# Lecture Notes: An Antibody Fv Against a Streptococcal Integrase

The target is a tyrosine-type recombinase/integrase from Streptococcus, possibly only one domain of it: MLTYHQSTTVNDDPFIHPEYLNFVKISSKKPLHKSRVAIHLIAVTGLRFSEAMGVDLTDIDRDNKLIHITKTYKVYGKSKGYAPTKNPSSLRDVPISQETIKLLDEYIATFRPVQRIIEGLSNTAANKALKRLVGRDVHVHSLRYIVK

The starting antibody Fv, heavy chain then light chain: VH: DVQLQESGPSLVKPSQTLSLTCSVTGDSFRVNRLSWIRKFPGNRLEYMGYVRATGFTKYNPSLKSRISITRDTSKNQYYLDLNSVTTEDTATYYCANGTGEYWGQGTLVTVSA VL: DIVLTQSPATLSVTPGNSVSLSCRASQSIINLLHWYQQKSHESPRLLIKYAANLESGIPSRFSGSGSGTDFTLSINSVETEDFGMYFCQQSYSSPYTFGGGTKLEIK

Folding the sequences together gives this model.
């Protein structure tokens, strides 16, 4: 069962539900690279881009099939680096499937990250990869919205 | 930087509860996981369990019915309670965070009548 | 539980020589293997994280390699301060586990 998430951010270009289901299936099967893995992770968890960039190797809990969200990582600007989440309700444990765990393990074995699982990925690069995968003009934060 | 320090009793009688505190100073936001580890006589290390910044805990199954790891975020303190101790729980107890970048100094706890 | 088997149990070396310490996991742990040094009456000290990544402040004579099930800690030109216990630890699956240790001692 795919998870739908809603943000207080208004007026994004939402995925329609059939596109979302097809995208999740395809993104887990394409050749690995960090953009593909990041897009998959955001789609199945509803994480913000900065939350996804802040996920460390130690945040993946394989036994309980969870990712622990405790911080963000800003990838550009003077405030680049780890930062707290905006508020206490943003601290959370997010369920992930065994299929997502397998994808993450394959990625880790291939790319050998040191601390953050996904390093060196810009929001722009992620958006470009998403557009090519879906075949239309969409943005990664659209993965967070529910479409009927 | 983060600094960790264990405190608590050095002697506990069998059947009692062993209670230890780990005090955290410095950049506390770098503590996304606080772990308790013990070293038995004979240099065997055992990972006892952890608590994450989210409040999620995970315990070694060998200790699951006896162990509790809790925290007080207002004091930056973490607590280990181990119930119903025996002489086999005699060990040096450590707290550690992250990927083990910071360790407390360790505290020897002896369980004897 | 994932068992980490360290070998040898004891390694005697003359300062200035190089050594390699082995850690073998009972199943694949990818690169989620960490190396610690512990001297008498001290806390463990992280040397290497994620199989190969040297921790800040650790001398460059230490290095790590391996992935999957077979891991190696290498010390190039051992110094007298390096003698003590060495442990590997996995963080792939709970309960996290330590190896039994290798004692590095002066020959």

Every structure and every binding outcome below was computed, not measured in a laboratory. Residues are numbered sequentially along each chain as shown.

## The heavy-chain CDR-H2 loop

The first mutant carried the heavy-chain mutation A53L, in CDR-H2. It was expected to make little difference, so the parent stayed as it was. In the parent, the small A53 side chain rested against target T70. L53 kept that contact and reached target L91 as well, while light-chain S94 gained a side-chain H-bond to target D63. The extra greasy contact was probably too small a gain to matter at a site that alanine already filled adequately.

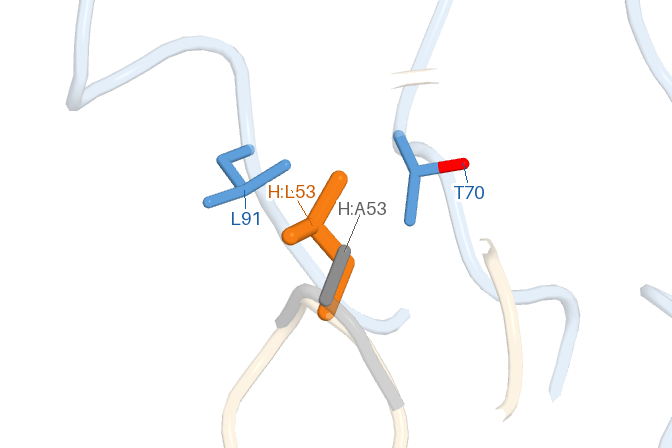
Heavy-chain A53L beside target T70 and L91, with the old side chain in gray, the new one in orange and the target's residues in blue. Each close-up shows one of several predicted models, with close polar atoms joined by dashes; the text follows the consensus of the predictions, so the two can differ.

Next came heavy-chain R52S, also in CDR-H2. This mutation was predicted to be close to neutral, and the parent was kept. That is a surprise on paper, because R52 did a lot: it H-bonded to the backbone of target T58, formed a salt bridge with D59, and both H-bonded to and packed against H68. S52 kept only the packing on H68, and heavy-chain F56 lost its own contact with H68. Other residues took up some of the work, however. Heavy-chain R33 now H-bonded to the T58 backbone, heavy-chain T99 packed on T58, and light-chain S94 packed on D63. These new contacts may have offset the lost charge pairing.

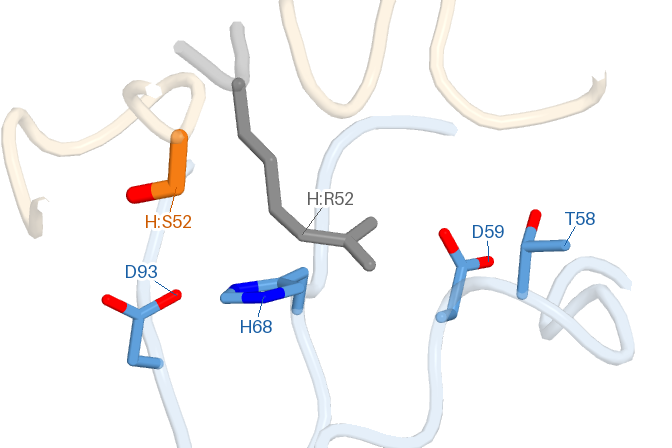
Heavy-chain R52S, shown with target T58, D59, H68 and D93.

The third mutant combined two mutations, heavy-chain F56G in CDR-H2 and light-chain I30N in CDR-L1. Together they were expected to hurt binding, and the parent was retained. F56 had laid its aromatic ring across target N64, L66, H68 and D93; G56, with no side chain, held no lasting contact. I30 had packed on D105, I108 and A109, whereas N30 sat against Y82 instead. Heavy-chain R33 and R52 also lost contacts with T58, and R52 its salt bridge with D59. Losing two hydrophobic side chains at once is a likely cause, but this mutant cannot say which loss counted for more.

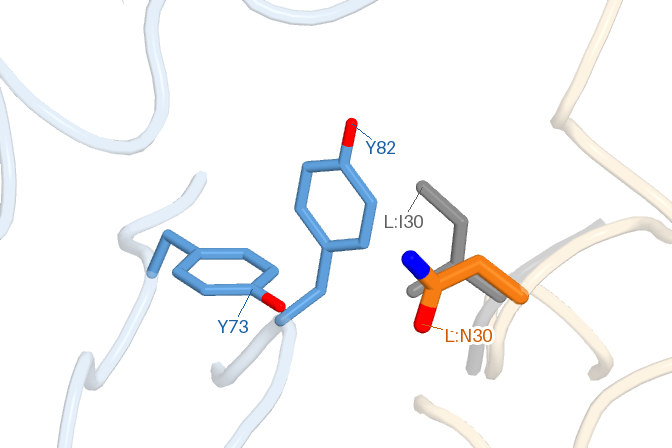
Light-chain I30N near target Y73 and Y82, with the old binder laid onto the new pose.

## The CDR-H3 and CDR-L3 loops

Heavy-chain T99G, in CDR-H3, was expected to leave binding about where it was, and the parent did not change. T99 had only grazed target T58, and G99 did the same. The one new contact was elsewhere, a side-chain H-bond from light-chain S94 to D63. A side chain that contributes so little can probably be trimmed at little cost.

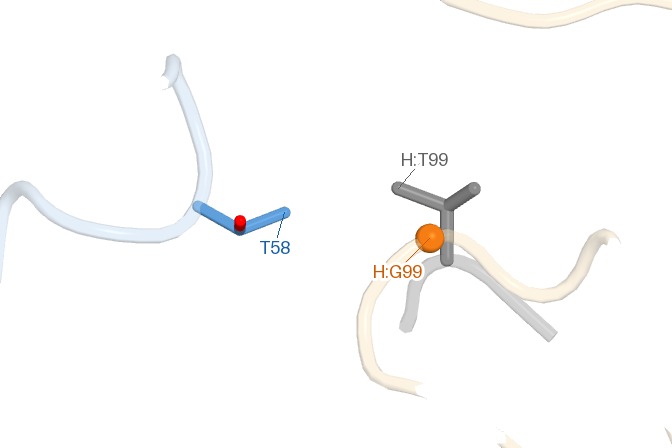
Heavy-chain T99G beside target T58.

In the light chain, Y92F changed a CDR-L3 residue by removing a single hydroxyl group. The predicted effect was negligible, and the parent carried on. Y92 had packed on target R62 and H-bonded to D105. F92 gave up the H-bond but kept its ring against R62, which suggests that this particular H-bond added little on balance.

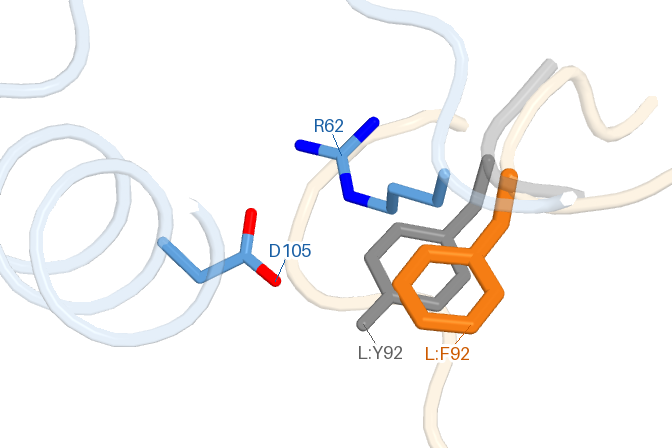
Light-chain Y92F with target R62 and D105.

Two CDR-L3 mutations then came together in the light chain, Y92D and S94R. The pair was expected to hurt binding badly, and the parent was kept. In the parent, Y92 touched R62 and D105, while the backbone of S94 H-bonded to D63. For the mutant, the model could not settle on a reliable placement, so there are no new contacts to read. One plausible problem is the negative charge of D92 arriving close to the acidic D105. R94, by contrast, should have suited the acidic D63 on charge alone. The two effects were not separated.

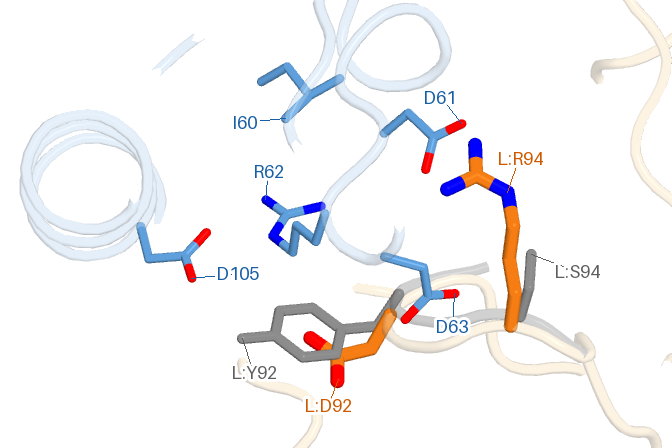
Light-chain Y92D and S94R laid onto the earlier design's pose, with target I60, D61, R62, D63 and D105.

The following mutant paired heavy-chain A53E, in CDR-H2, with light-chain Y92Q, in CDR-L3. It too was predicted to hurt binding badly, leaving the parent in place. A53 had packed on target T70, and Y92 had packed on R62 and H-bonded to D105. Once again no dependable arrangement emerged for the mutant. The contacts therefore do not explain the result, and the blame cannot be divided between the two positions.

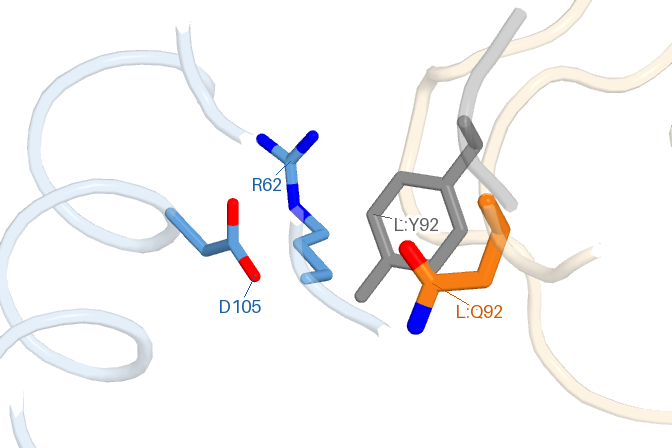
Light-chain Y92Q with target R62 and D105.

Heavy-chain G98N, in CDR-H3, was expected to help, and this mutant became the new parent. G98 had no lasting contact with the target, and N98 itself did little more than graze T58. Most of the change lay elsewhere. Heavy-chain F29 packed on target K71, heavy-chain N32 H-bonded to D56, and light-chain L32 packed on R62. Against those gains, heavy-chain R52 lost its salt bridge with D59, light-chain Y50 its packing on V114, and light-chain Y92 its H-bond to D105. A slight resettling of the whole antibody is one possible reading, but the contacts do not clearly account for the gain.

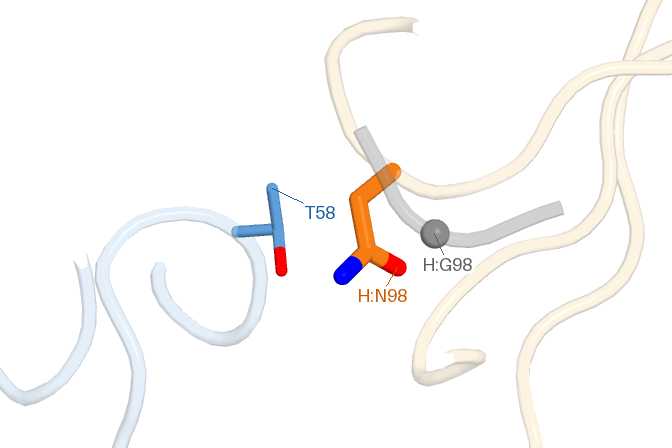
Heavy-chain G98N near target T58.

## The CDR-L2 and CDR-L1 loops

With N98 in the parent, light-chain A52P was tried in CDR-L2. Its predicted effect was close to nil, so the parent was unchanged. A52 had only brushed target R112, while P52 packed against it. Heavy-chain R30 also gained an H-bond to Q115, but heavy-chain F56 lost its packing on D93. The modest gains and the loss may simply have balanced.

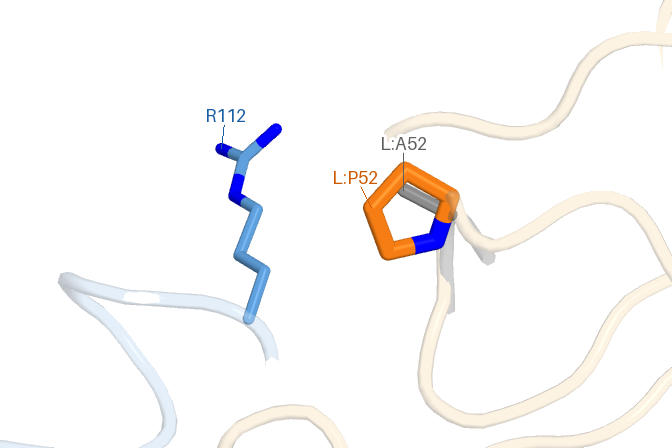
Light-chain A52P beside target R112.

Light-chain N31I, in CDR-L1, was expected to help, and it was carried forward as the new parent. N31 had merely skimmed target I108. I31 packed firmly on both I108 and R112, and light-chain Y92 regained its H-bond to D105. A hydrophobic side chain probably suits this spot better than a polar one, since its neighbor I108 is itself greasy.

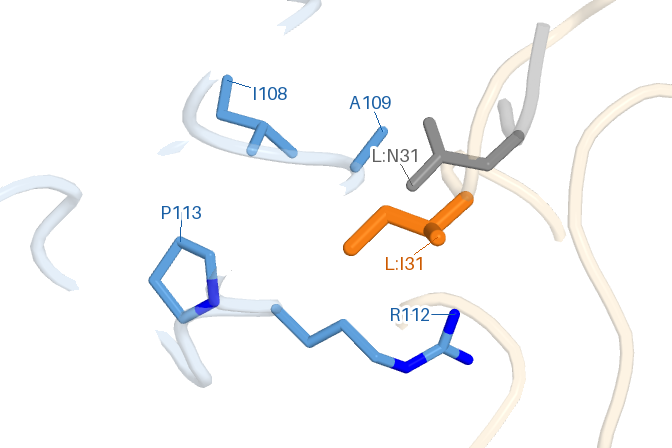
Light-chain N31I with target I108, A109, R112 and P113.

## CDR-H2, CDR-L3 and CDR-H1 in the new parent

Position 56 of the heavy chain came up again with F56Y, in CDR-H2. The mutation was predicted to be roughly neutral, and the parent stayed. F56 now packed on target N64, L66 and H68. Y56 kept all three contacts and added an H-bond to N64. The cost of stripping water from the new hydroxyl may have canceled that benefit. What both side chains share is an aromatic ring.

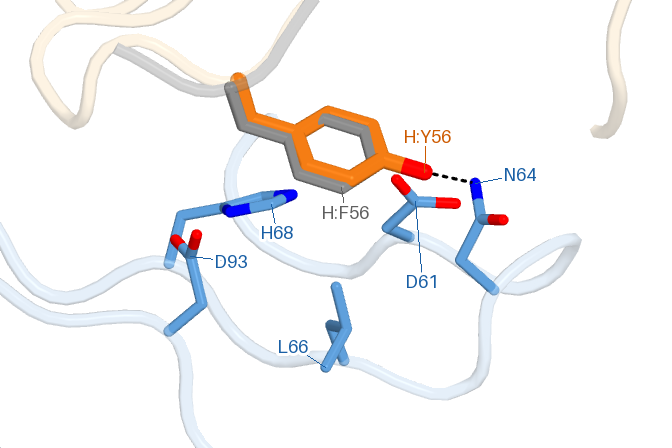
Heavy-chain F56Y among target D61, N64, L66, H68 and D93.

Light-chain Y92R, in CDR-L3, was also expected to change little, and the parent was kept. Y92 had packed on target R62 and D105 and H-bonded to D105, whereas R92 only grazed R62 and D63. Heavy-chain R30 gained an H-bond to Q115, and heavy-chain N32 packed on D56 and D59. In exchange, light-chain I31 lost R112, N53 lost V114, and the backbone of G66 lost its H-bond to R112. The positive charge of R92 would be unwelcome beside R62 but welcome near the acidic residues, which may be why the result came out even.

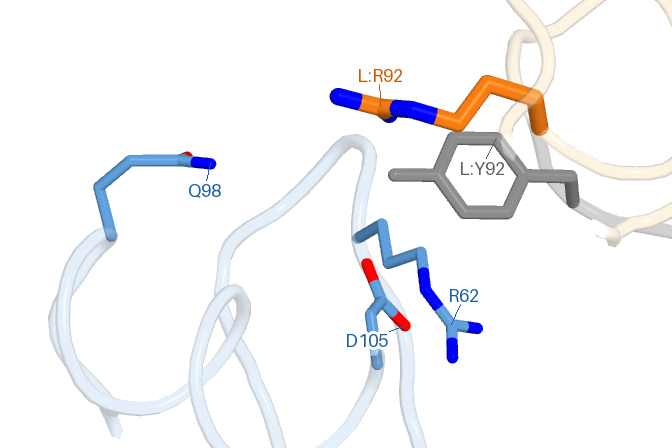
Light-chain Y92R with target R62, Q98 and D105.

A further mutant joined heavy-chain R33Y, in CDR-H1, to light-chain S94T, in CDR-L3. Together they were expected to help, and the double mutant became the new parent. R33 had only skimmed target T58, while Y33 packed on it. The backbone of S94 had H-bonded to D63; T94 kept that bond, added one from its side chain, and packed on D63 too. Nearby, heavy-chain K58 formed a salt bridge with D63, and light-chain S93 packed on the same residue. Closer contact at both T58 and D63 probably contributed, but the share of each mutation is unknown.

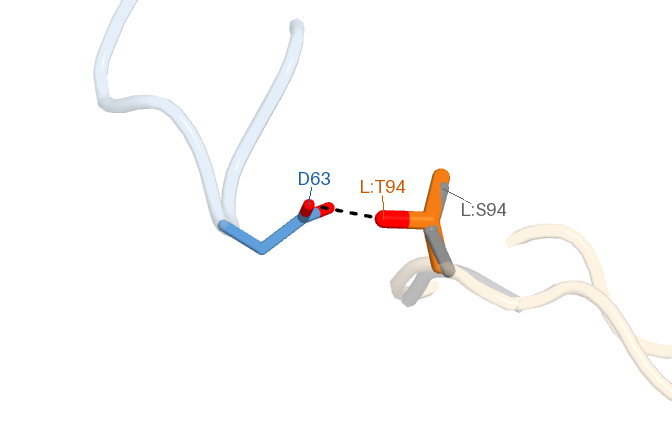
Light-chain S94T beside target D63.

## CDR-L2 and CDR-L1 revisited

Light-chain A52S, in CDR-L2, was predicted to make no real difference, and the parent remained. Both A52 and S52 barely reached target R112. One small side chain replaced another at the edge of the interface, so a flat result is unsurprising.

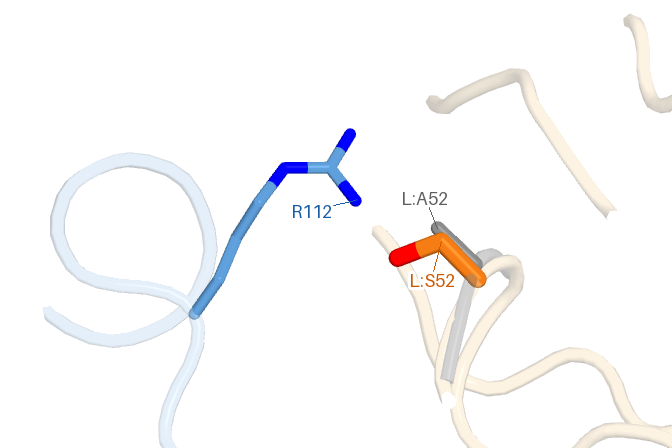
Light-chain A52S near target R112.

Light-chain I30E, in CDR-L1, was expected to hurt, and the parent was kept. I30 had packed on target D105 and I108. E30 instead brought a negative charge close to the negative D105, and that repulsion is the likeliest reason for the decline. Other contacts shifted as well: light-chain I31 lost R112, light-chain Y92 lost its H-bond to D105, and heavy-chain N32 exchanged an H-bond to D59 for packing on D56 and D59. Heavy-chain R30 did gain an H-bond to Q115.

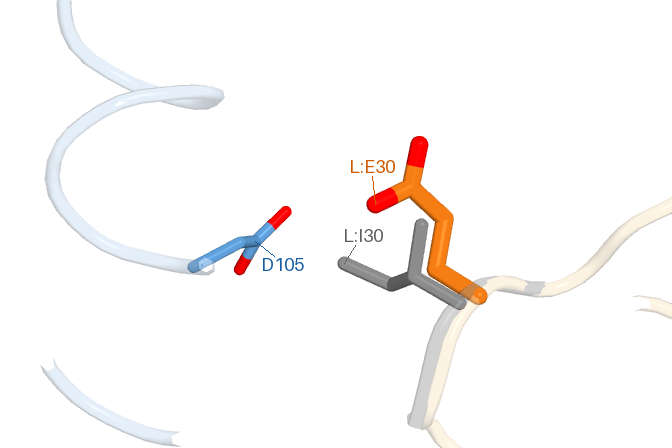
Light-chain I30E near target D105, with the old binder laid onto the new pose.

Two light-chain mutations, I30Y in CDR-L1 and S93T in CDR-L3, made up another mutant. The combination was expected to hurt, so the parent was not replaced. Y30 still packed on target D105 but no longer on I108, and T93 traded packing on D63 for an H-bond to it. Heavy-chain K58 lost its salt bridge with D63, and heavy-chain T54 its packing on D93. The lost hydrophobic contact with I108 may have mattered, though the effect of S93T was not isolated.

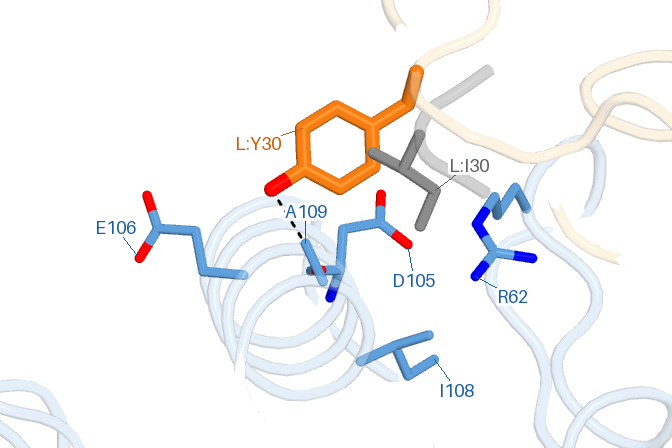
Light-chain I30Y with target R62, D105, E106, I108 and A109.

The last parent was therefore the overall best. It carried heavy-chain R33Y and G98N with light-chain N31I and S94T, and was predicted to bind far better than the starting antibody: VH: DVQLQESGPSLVKPSQTLSLTCSVTGDSFRVNYLSWIRKFPGNRLEYMGYVRATGFTKYNPSLKSRISITRDTSKNQYYLDLNSVTTEDTATYYCANNTGEYWGQGTLVTVSA VL: DIVLTQSPATLSVTPGNSVSLSCRASQSIIILLHWYQQKSHESPRLLIKYAANLESGIPSRFSGSGSGTDFTLSINSVETEDFGMYFCQQSYSTPYTFGGGTKLEIK

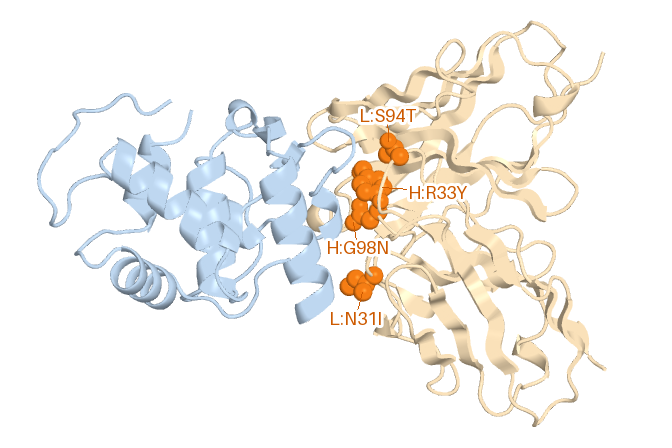
The whole final complex, target in pale blue and binder in pale orange, with the side chains that differ from the start as orange spheres.

## What this target wants from a binder

The predictions favor a hydrophobic patch on CDR-L1. Light-chain I31 packs on target I108 and R112, and I30 beside it packs on D105 and I108. Glutamate at position 30 was predicted to hurt by itself; asparagine and tyrosine did so only in company with other mutations, so the case against them is weaker.

On the heavy chain, position 56 appears to want an aromatic ring over N64, L66 and H68. Phenylalanine and tyrosine scarcely differed, and glycine was tested only in a losing pair. Y33 adds packing on T58, and N98 is favored for reasons the contacts leave open.

The target's D63 is met by light-chain T94 and heavy-chain K58, a polar partner and a positively charged one. The support for T94 comes from a mutant that also carried R33Y.

Other positions look forgiving. Light-chain position 52 accepted proline and serine, and heavy-chain R52 and T99 could be cut back in the starting antibody at little predicted cost. Light-chain position 92 accepted phenylalanine and arginine, though aspartate and glutamine there belonged to pairs that fared very badly.

The main thing to avoid is added negative charge, because this face of the target is rich in aspartates. I30E is the clearest example; Y92D and A53E are consistent with it, but each came with a second mutation.